# Changing a nanobody against ParE

The target is the plasmid stabilization system protein ParE from the Telluria group, possibly a single domain of it.

Target sequence: MRLLISRRAACDLDEIAGYIARHNLQRAASFVVELRQQCQALTRMPLAFRARSDVFPGLRICSYQRYLILYRAEGGAVHVLRIAHSARDLRALLQ

Starting nanobody, numbered sequentially along the chain: QVQLQESGGGLVQAGGSLRLSCAASGNTYILIIMGWYRQAPGKEREFVAAITRGGNTDYADSVKGRFTISRDNAKNTVYLQMNSLKPEDTAVYYCASYWLNYWGQGTQVTVSS

Every structure and binding outcome here comes from computer prediction, and none has been measured in an experiment.

## 1. Tyr98Leu

The starting nanobody serves as the template. Its Tyr98, in CDR3, rests against Ala29 and Val33 on a target helix. What happens when leucine takes its place?

The change is predicted to weaken binding, so the template stays. Leu98 only grazes those two residues, probably because it covers less of this nonpolar patch than a flat ring does. Elsewhere, binder Ile32 picks up target Ala10 and binder Trp99 picks up target Leu35, while binder Asp58 loses its hydrogen bond to target Gln26.

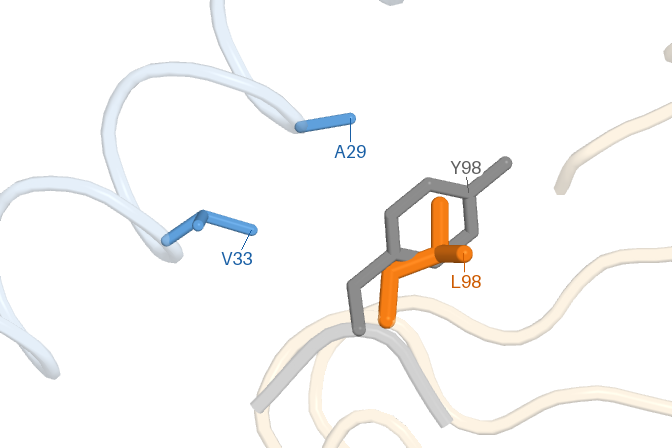
Tyr98Leu beside target Ala29 and Val33, with the old side chain gray, the new one orange and target residues blue. Only one of the repeated predictions is pictured each time, with dashes for its possible hydrogen bonds; the text goes by what most predictions agree on, which may be fewer bonds.

## 2. Tyr29Leu

Binder Tyr29, in CDR1, hydrogen-bonds to the backbone of target Ile5 and lies against Arg7 and Ala10. How does leucine fare here?

It ranks far worse, and the prediction no longer places the nanobody with confidence. Leucine has neither the ring nor the hydroxyl of tyrosine, and either loss could matter.

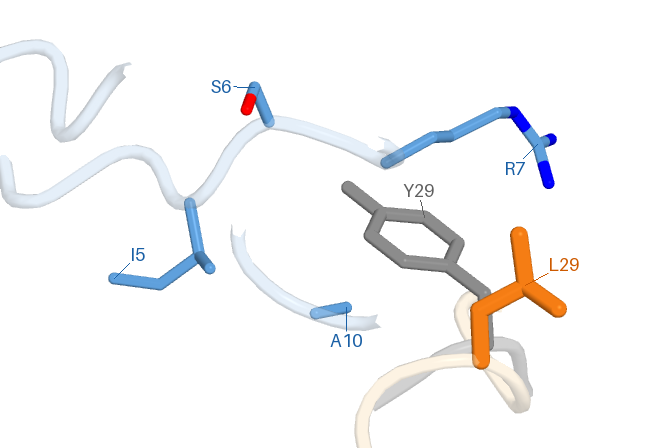
Tyr29Leu overlaid on the template's pose, with target Ile5, Ser6, Arg7 and Ala10.

## 3. Asn56Ile and Tyr98Leu

Binder Asn56, in CDR2, touches target Ala21, and binder Tyr98 covers target Ala29 and Val33. What comes of making both positions aliphatic?

The pair ranks about level with the template and is not carried forward. Ile56 extends from target Ala21 to Arg22 and Leu25. Leu98 again makes only glancing contact, and binder Trp99 gains target Leu35. Since Tyr98Leu alone falls behind, the wider nonpolar contact of Ile56 may be offsetting its cost.

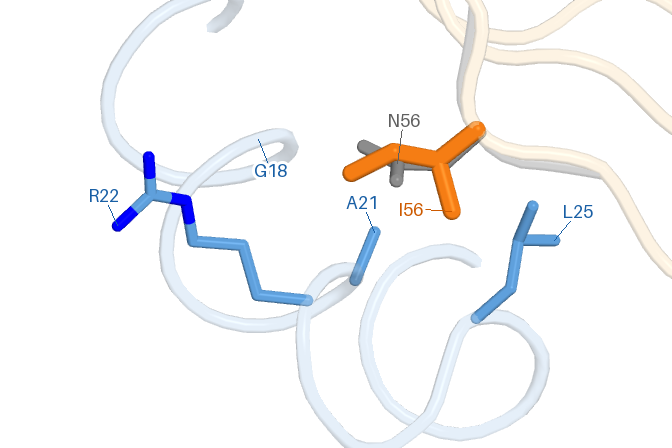
Asn56Ile with target Gly18, Ala21, Arg22 and Leu25.

## 4. Tyr98Trp

The ring of binder Tyr98 sits on target Ala29 and Val33. What does the larger ring system of tryptophan do there?

Predicted binding weakens sharply, and no reliable pose emerges. The site may have room for a single ring but not for the bulkier indole, although without a pose this remains a guess.

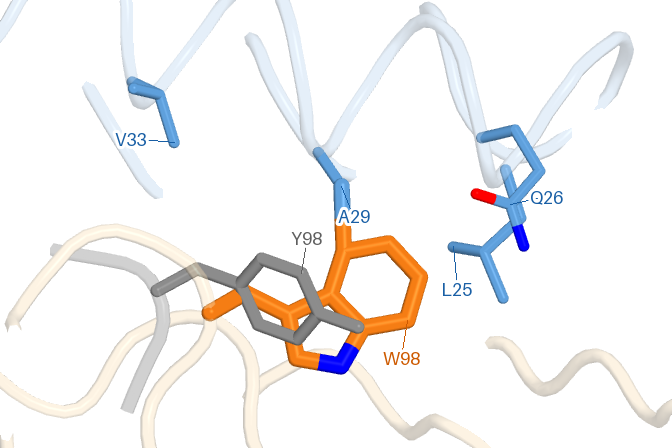
Tyr98Trp with target Leu25, Gln26, Ala29 and Val33.

## 5. Ile30Leu and Tyr98Leu

Binder Ile30, in CDR1, only brushes target Ala10, while binder Tyr98 lies on target Ala29 and Val33. How does the design respond to leucine at both positions?

It comes out ahead in the prediction and becomes the template, carrying both changes. Leu30 packs against Ile5 on the target's strand. Leu98 stays in faint contact, and binder Trp99 adds target Leu35.

Because Tyr98Leu ranks worse alone, Ile30Leu is the likely source of the gain. Leucine branches farther from the backbone than isoleucine, which may let the same nonpolar bulk reach target Ile5.

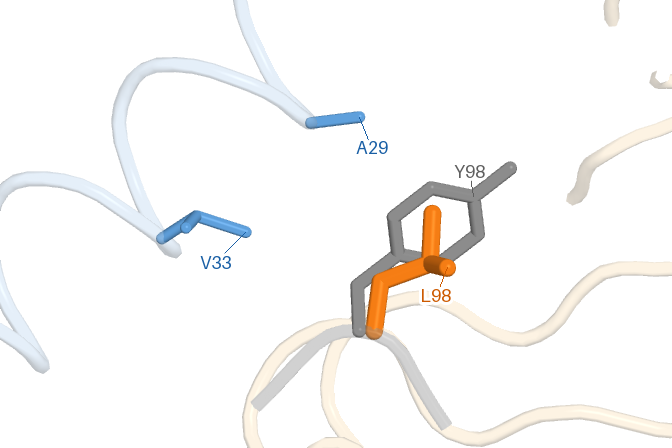
Tyr98Leu with target Ala29 and Val33.

## 6. Leu30Ser and Ile51Tyr

Binder Leu30 leans on target Ile5, whereas binder Ile51, in CDR2, has no consistent partner on the target. What follows from a small polar residue at 30 and a large aromatic one at 51?

This variant falls far behind in the prediction, with its placement uncertain. Serine offers little nonpolar surface for target Ile5, and tyrosine may disturb the nanobody's own packing. The trial cannot separate these possibilities.

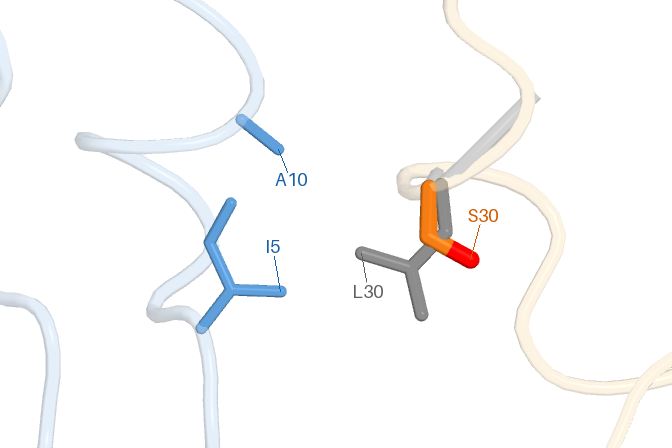
Leu30Ser with target Ile5 and Ala10.

## 7. Ala50Tyr

Binder Ala50, in CDR2, scarcely reaches target Leu25. What is the effect of a much longer, aromatic side chain?

The design ranks worse, and the template is kept. Tyr50 contacts target Leu25, Gln26 and Ala29, while binder Leu98 settles on target Ala29 and binder Asn101 on target Arg36. However, binder Thr52 loses target Leu25. The ring may displace a well-fitted neighbor, so added contact need not mean a better fit.

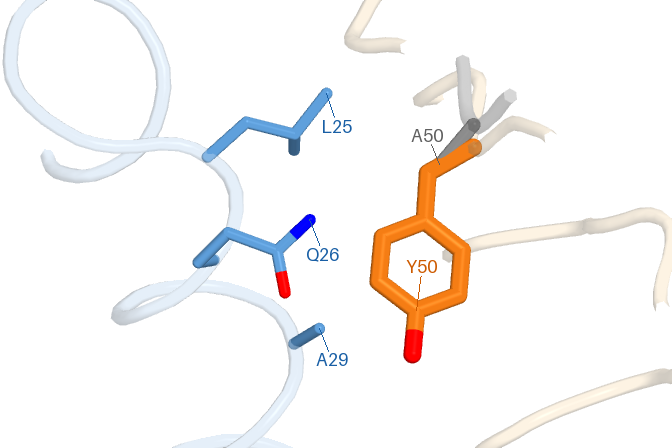
Ala50Tyr with target Leu25, Gln26 and Ala29.

## 8. Tyr29Val and Trp99Ala

Binder Tyr29 meets target Ile5, Arg7 and Ala10. Binder Trp99, in CDR3, nestles among target Ile5, Leu13, Val32, Leu35 and Arg36, and also makes a backbone hydrogen bond to Arg36. What happens when both aromatics shrink?

Binding is predicted to be much weaker, and the complex has no dependable arrangement. Removing both rings probably strips away much of the buried surface, but the share due to each change is unknown.

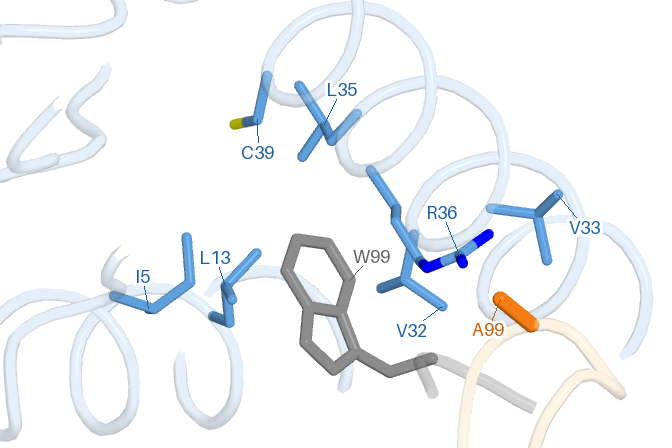
Trp99Ala overlaid on the template's pose, with target Ile5, Leu13, Val32, Leu35 and Arg36 among the residues drawn.

## 9. Arg53Lys

Binder Arg53, in CDR2, lies against target Asp14 and forms a salt bridge with it. Lysine carries the same charge on a slimmer side chain. How do the two compare?

Lysine is predicted to strengthen binding, and Arg53Lys joins the template. Lys53 keeps both the packing and the salt bridge, while binder Ile32 loses its contact with target Asp14. These contacts do not explain the gain, though the compact amine may simply fit more easily.

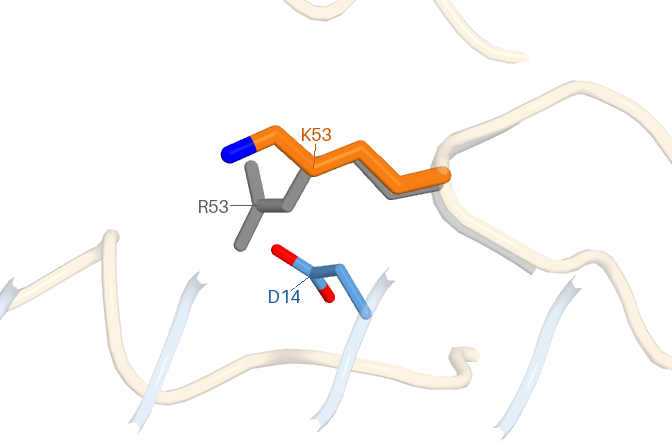
Arg53Lys with target Asp14.

## 10. Asn56Ile

Binder Asn56 still rests on target Ala21. What does isoleucine do as a single change?

The ranking barely moves, and the template keeps asparagine. Ile56 spreads over target Gly18, Ala21, Arg22 and Leu25 with no net benefit, so any compensation it offers in trial 3 does not appear as a gain here. Burying more of this patch seems to be worth little.

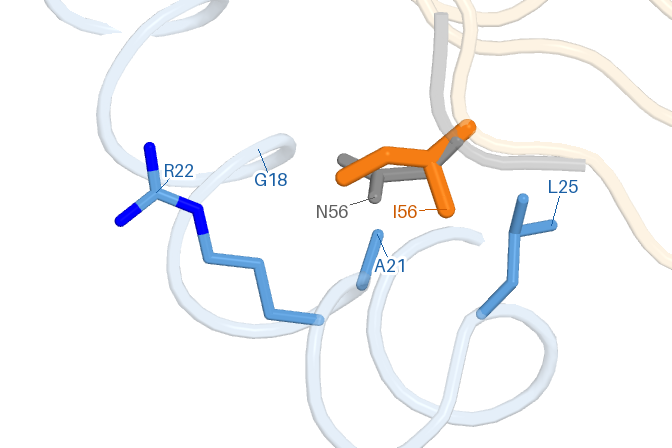
Asn56Ile with target Gly18, Ala21, Arg22 and Leu25.

## 11. Ala50Ile and Asn101Glu

Binder Ala50 just skims target Leu25, and binder Asn101, in CDR3, just skims target Arg36. How do a branched side chain at 50 and an acidic one at 101 perform together?

They rank far worse. Ile50 packs against target Leu25, but Glu101 only grazes target Val33 and Gln37 and forms no salt bridge with Arg36. Binder Ile32 regains target Asp14, and binder Thr52 loses target Leu25, as it does with Tyr50. Crowding at 50 is therefore plausible, though the glutamate could also be responsible.

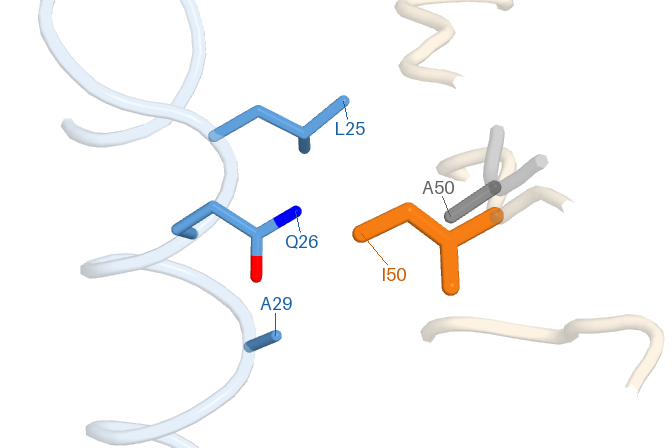
Ala50Ile with target Leu25, Gln26 and Ala29.

## 12. Tyr29Phe and Asp58Thr

In this template, binder Tyr29 lies against target Arg7 and Ala10 without a steady hydrogen bond to Ile5. Binder Asp58, in CDR2, touches target Leu25. What results from removing the hydroxyl at 29 and the charge at 58?

The prediction puts this pair far behind. Phe29 and Thr58 keep the partners of the residues they replace. Binder Thr52 loses target Leu25, and binder Ile32 regains target Asp14. These small shifts do little to explain so large a drop, and this trial alone cannot assign it to either change.

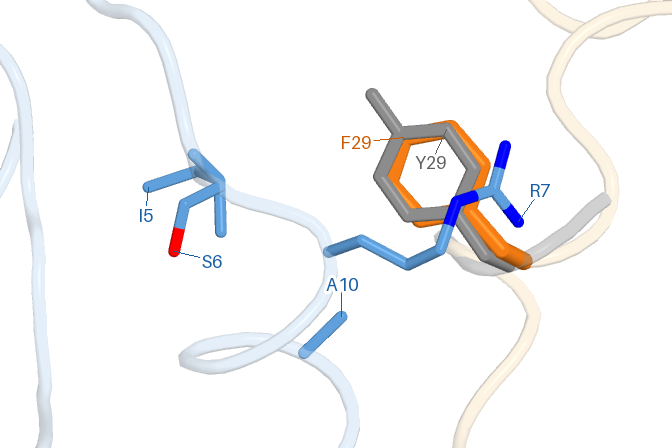
Tyr29Phe with target Ile5, Ser6, Arg7 and Ala10.

## 13. Asn56Arg

Binder Asn56 is a small, neutral residue against target Ala21. How does a long, positive side chain do in its place?

Arginine weakens predicted binding by a wide margin. Arg56 touches target Ala21 and Arg22, and binder Ile32 again meets target Asp14. Since neutral isoleucine reaches target Arg22 at no cost, repulsion between the two arginines is a reasonable explanation.

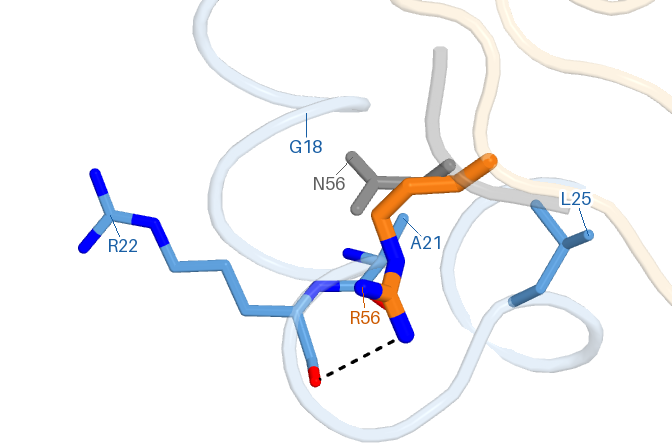
Asn56Arg with target Gly18, Ala21, Arg22 and Leu25.

## 14. Tyr29Phe

Binder Tyr29 rests its ring on target Arg7 and Ala10. What happens if only its hydroxyl is removed?

The variant ranks far worse, which shows that this change could account for the drop in trial 12. Phe29 retains both partners, so the contacts offer no explanation. The hydroxyl may provide a polar interaction near the target's strand that this template's model does not consistently capture.

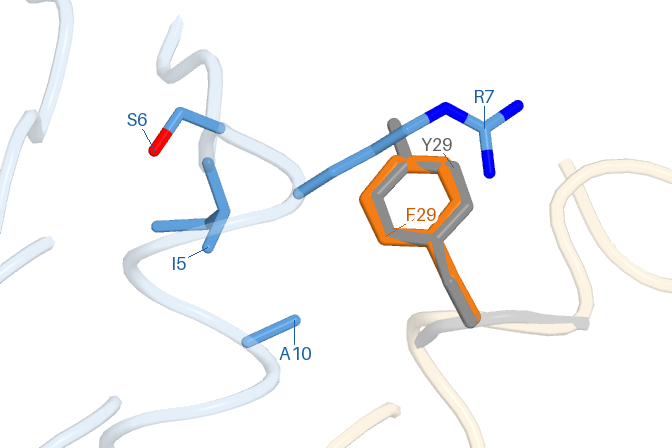
Tyr29Phe with target Ile5, Ser6, Arg7 and Ala10.

## 15. Trp99Phe

Binder Trp99 occupies the site formed by target Ile5, Leu13, Val32, Leu35 and Arg36, with a backbone hydrogen bond to Arg36. How does a smaller aromatic ring compare?

Phenylalanine comes out ahead in the prediction and is carried into the template. Phe99 keeps target Ile5, Leu13, Val32 and Arg36 but gives up Leu35 and the hydrogen bond. A gain despite lost contacts suggests that the single ring sits more comfortably in this largely nonpolar site.

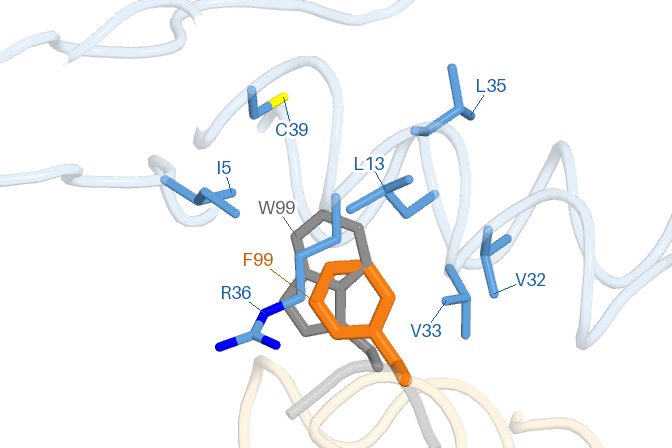
Trp99Phe with target Ile5, Leu13, Val32, Leu35 and Arg36 among the residues drawn.

## 16. Phe99Lys

Binder Phe99 now sits among target Ile5, Leu13, Val32 and Arg36. What does a flexible, charged lysine do here?

Predicted binding drops steeply, and the nanobody's position becomes uncertain. Lysine would bring a positive charge into nonpolar surroundings beside target Arg36, which is probably costly, and it lacks a ring to fill the space.

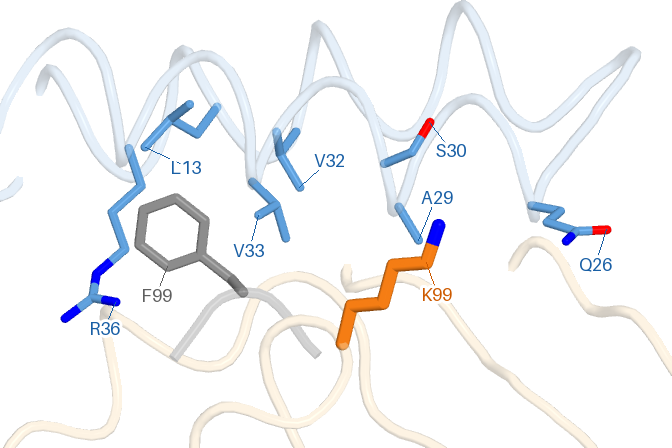
Phe99Lys overlaid on the template's pose, with target Leu13, Val32, Val33 and Arg36 among the residues drawn.

## 17. Asn56Asp and Phe99Ile

Binder Asn56 touches target Ala21, and binder Phe99 contacts target Ile5, Leu13, Val32 and Arg36. What comes of an acid at 56 together with a branched aliphatic residue at 99?

The combination ranks far worse and yields no trustworthy pose. Isoleucine may fill the site less well than a flat ring, or aspartate may be poorly accommodated against target Ala21. Neither change is tested alone, so the cause stays open.

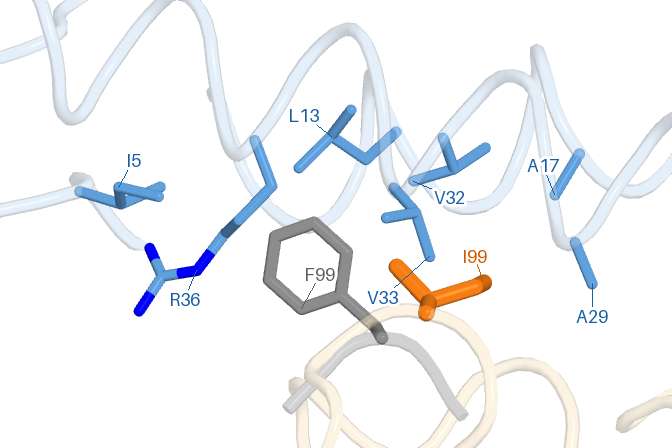
Phe99Ile with target Ile5, Leu13, Val32 and Arg36 among the residues drawn.

## 18. Tyr29Phe

In the template carrying Phe99, binder Tyr29 again hydrogen-bonds to the backbone of target Ile5, besides touching Arg7 and Ala10. How does phenylalanine fare in this setting?

It ranks worse, though less severely than in trial 14. Phe29 keeps the packing and loses the hydrogen bond. This supports a role for the hydroxyl, but that bond may not be the whole reason, since tyrosine is also preferred when the model does not show it.

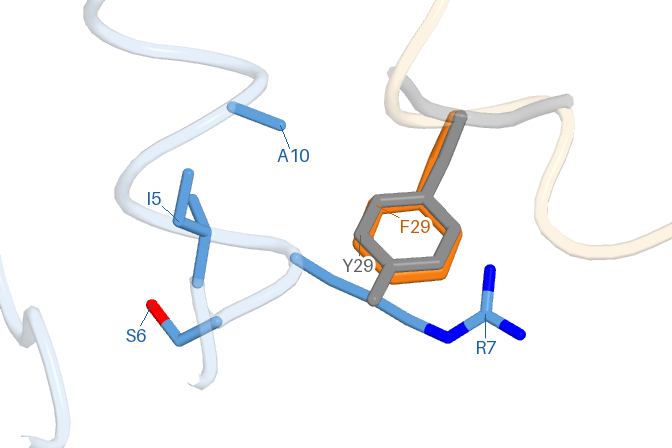
Tyr29Phe with target Ile5, Ser6, Arg7 and Ala10.

## 19. Leu30Phe

Binder Leu30 packs against target Ile5. What is the effect of an aromatic ring at this position?

The change is predicted to weaken binding and is set aside. Phe30 touches target Ile5 and Ala10, but its neighbors shift. Binder Tyr29 trades its hydrogen bond to target Ile5 for one to Arg7 and loses Ala10, while binder Phe99 loses target Ile5. The ring seems to crowd a region that these binder residues share.

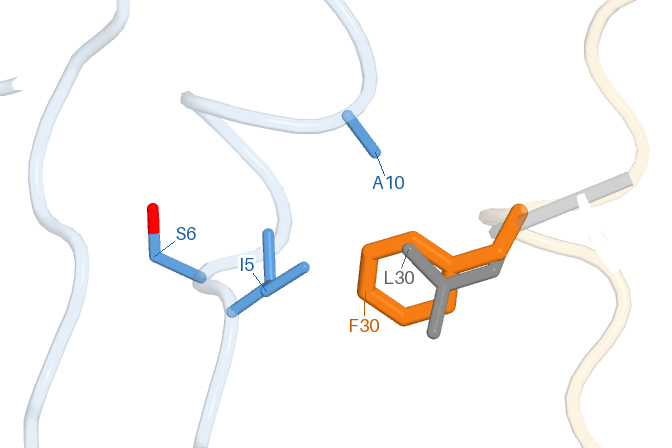
Leu30Phe with target Ile5, Ser6 and Ala10.

## What ParE wants from a binder

The best design is the template from trial 15, carrying Ile30Leu, Arg53Lys, Tyr98Leu and Trp99Phe. It ranks far better than the starting nanobody, and its interface is predicted with confidence.

Final sequence: QVQLQESGGGLVQAGGSLRLSCAASGNTYLLIIMGWYRQAPGKEREFVAAITKGGNTDYADSVKGRFTISRDNAKNTVYLQMNSLKPEDTAVYYCASLFLNYWGQGTQVTVSS

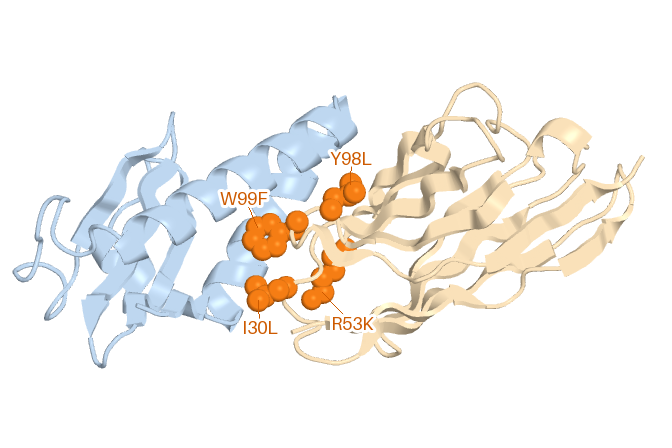
The whole final complex, with the target pale blue, the binder pale orange and the side chains that differ from the start as orange spheres.

The predictions favor a close fit around target Ile5, where binder positions 29, 30 and 99 converge. Position 29 does best as tyrosine, with its ring on target Arg7 and Ala10 and a hydrogen bond to the Ile5 backbone. Position 30 favors leucine. Position 99 favors an aromatic ring among target Ile5, Leu13, Val32 and Arg36, with phenylalanine ahead of tryptophan.

Along the target's helices, binder position 53 pairs with Asp14, and lysine ranks above arginine. Binder Ile32 covers target Leu13 and Val32, binder Ile33 covers target Ala17, Ala28 and Ala29, and binder Thr52 and Asp58 meet target Leu25, though none of these is varied alone. Binder position 56 accepts neutral asparagine or isoleucine. Leu98 comes along with Leu30 and shows no benefit of its own.

The predictions disfavor losing the tyrosine hydroxyl at binder position 29, placing a positive charge at 56 or 99, and adding bulk at 30, 50 or 98. On this surface, they favor side chains that fit alongside their neighbors over those that merely touch more of the target.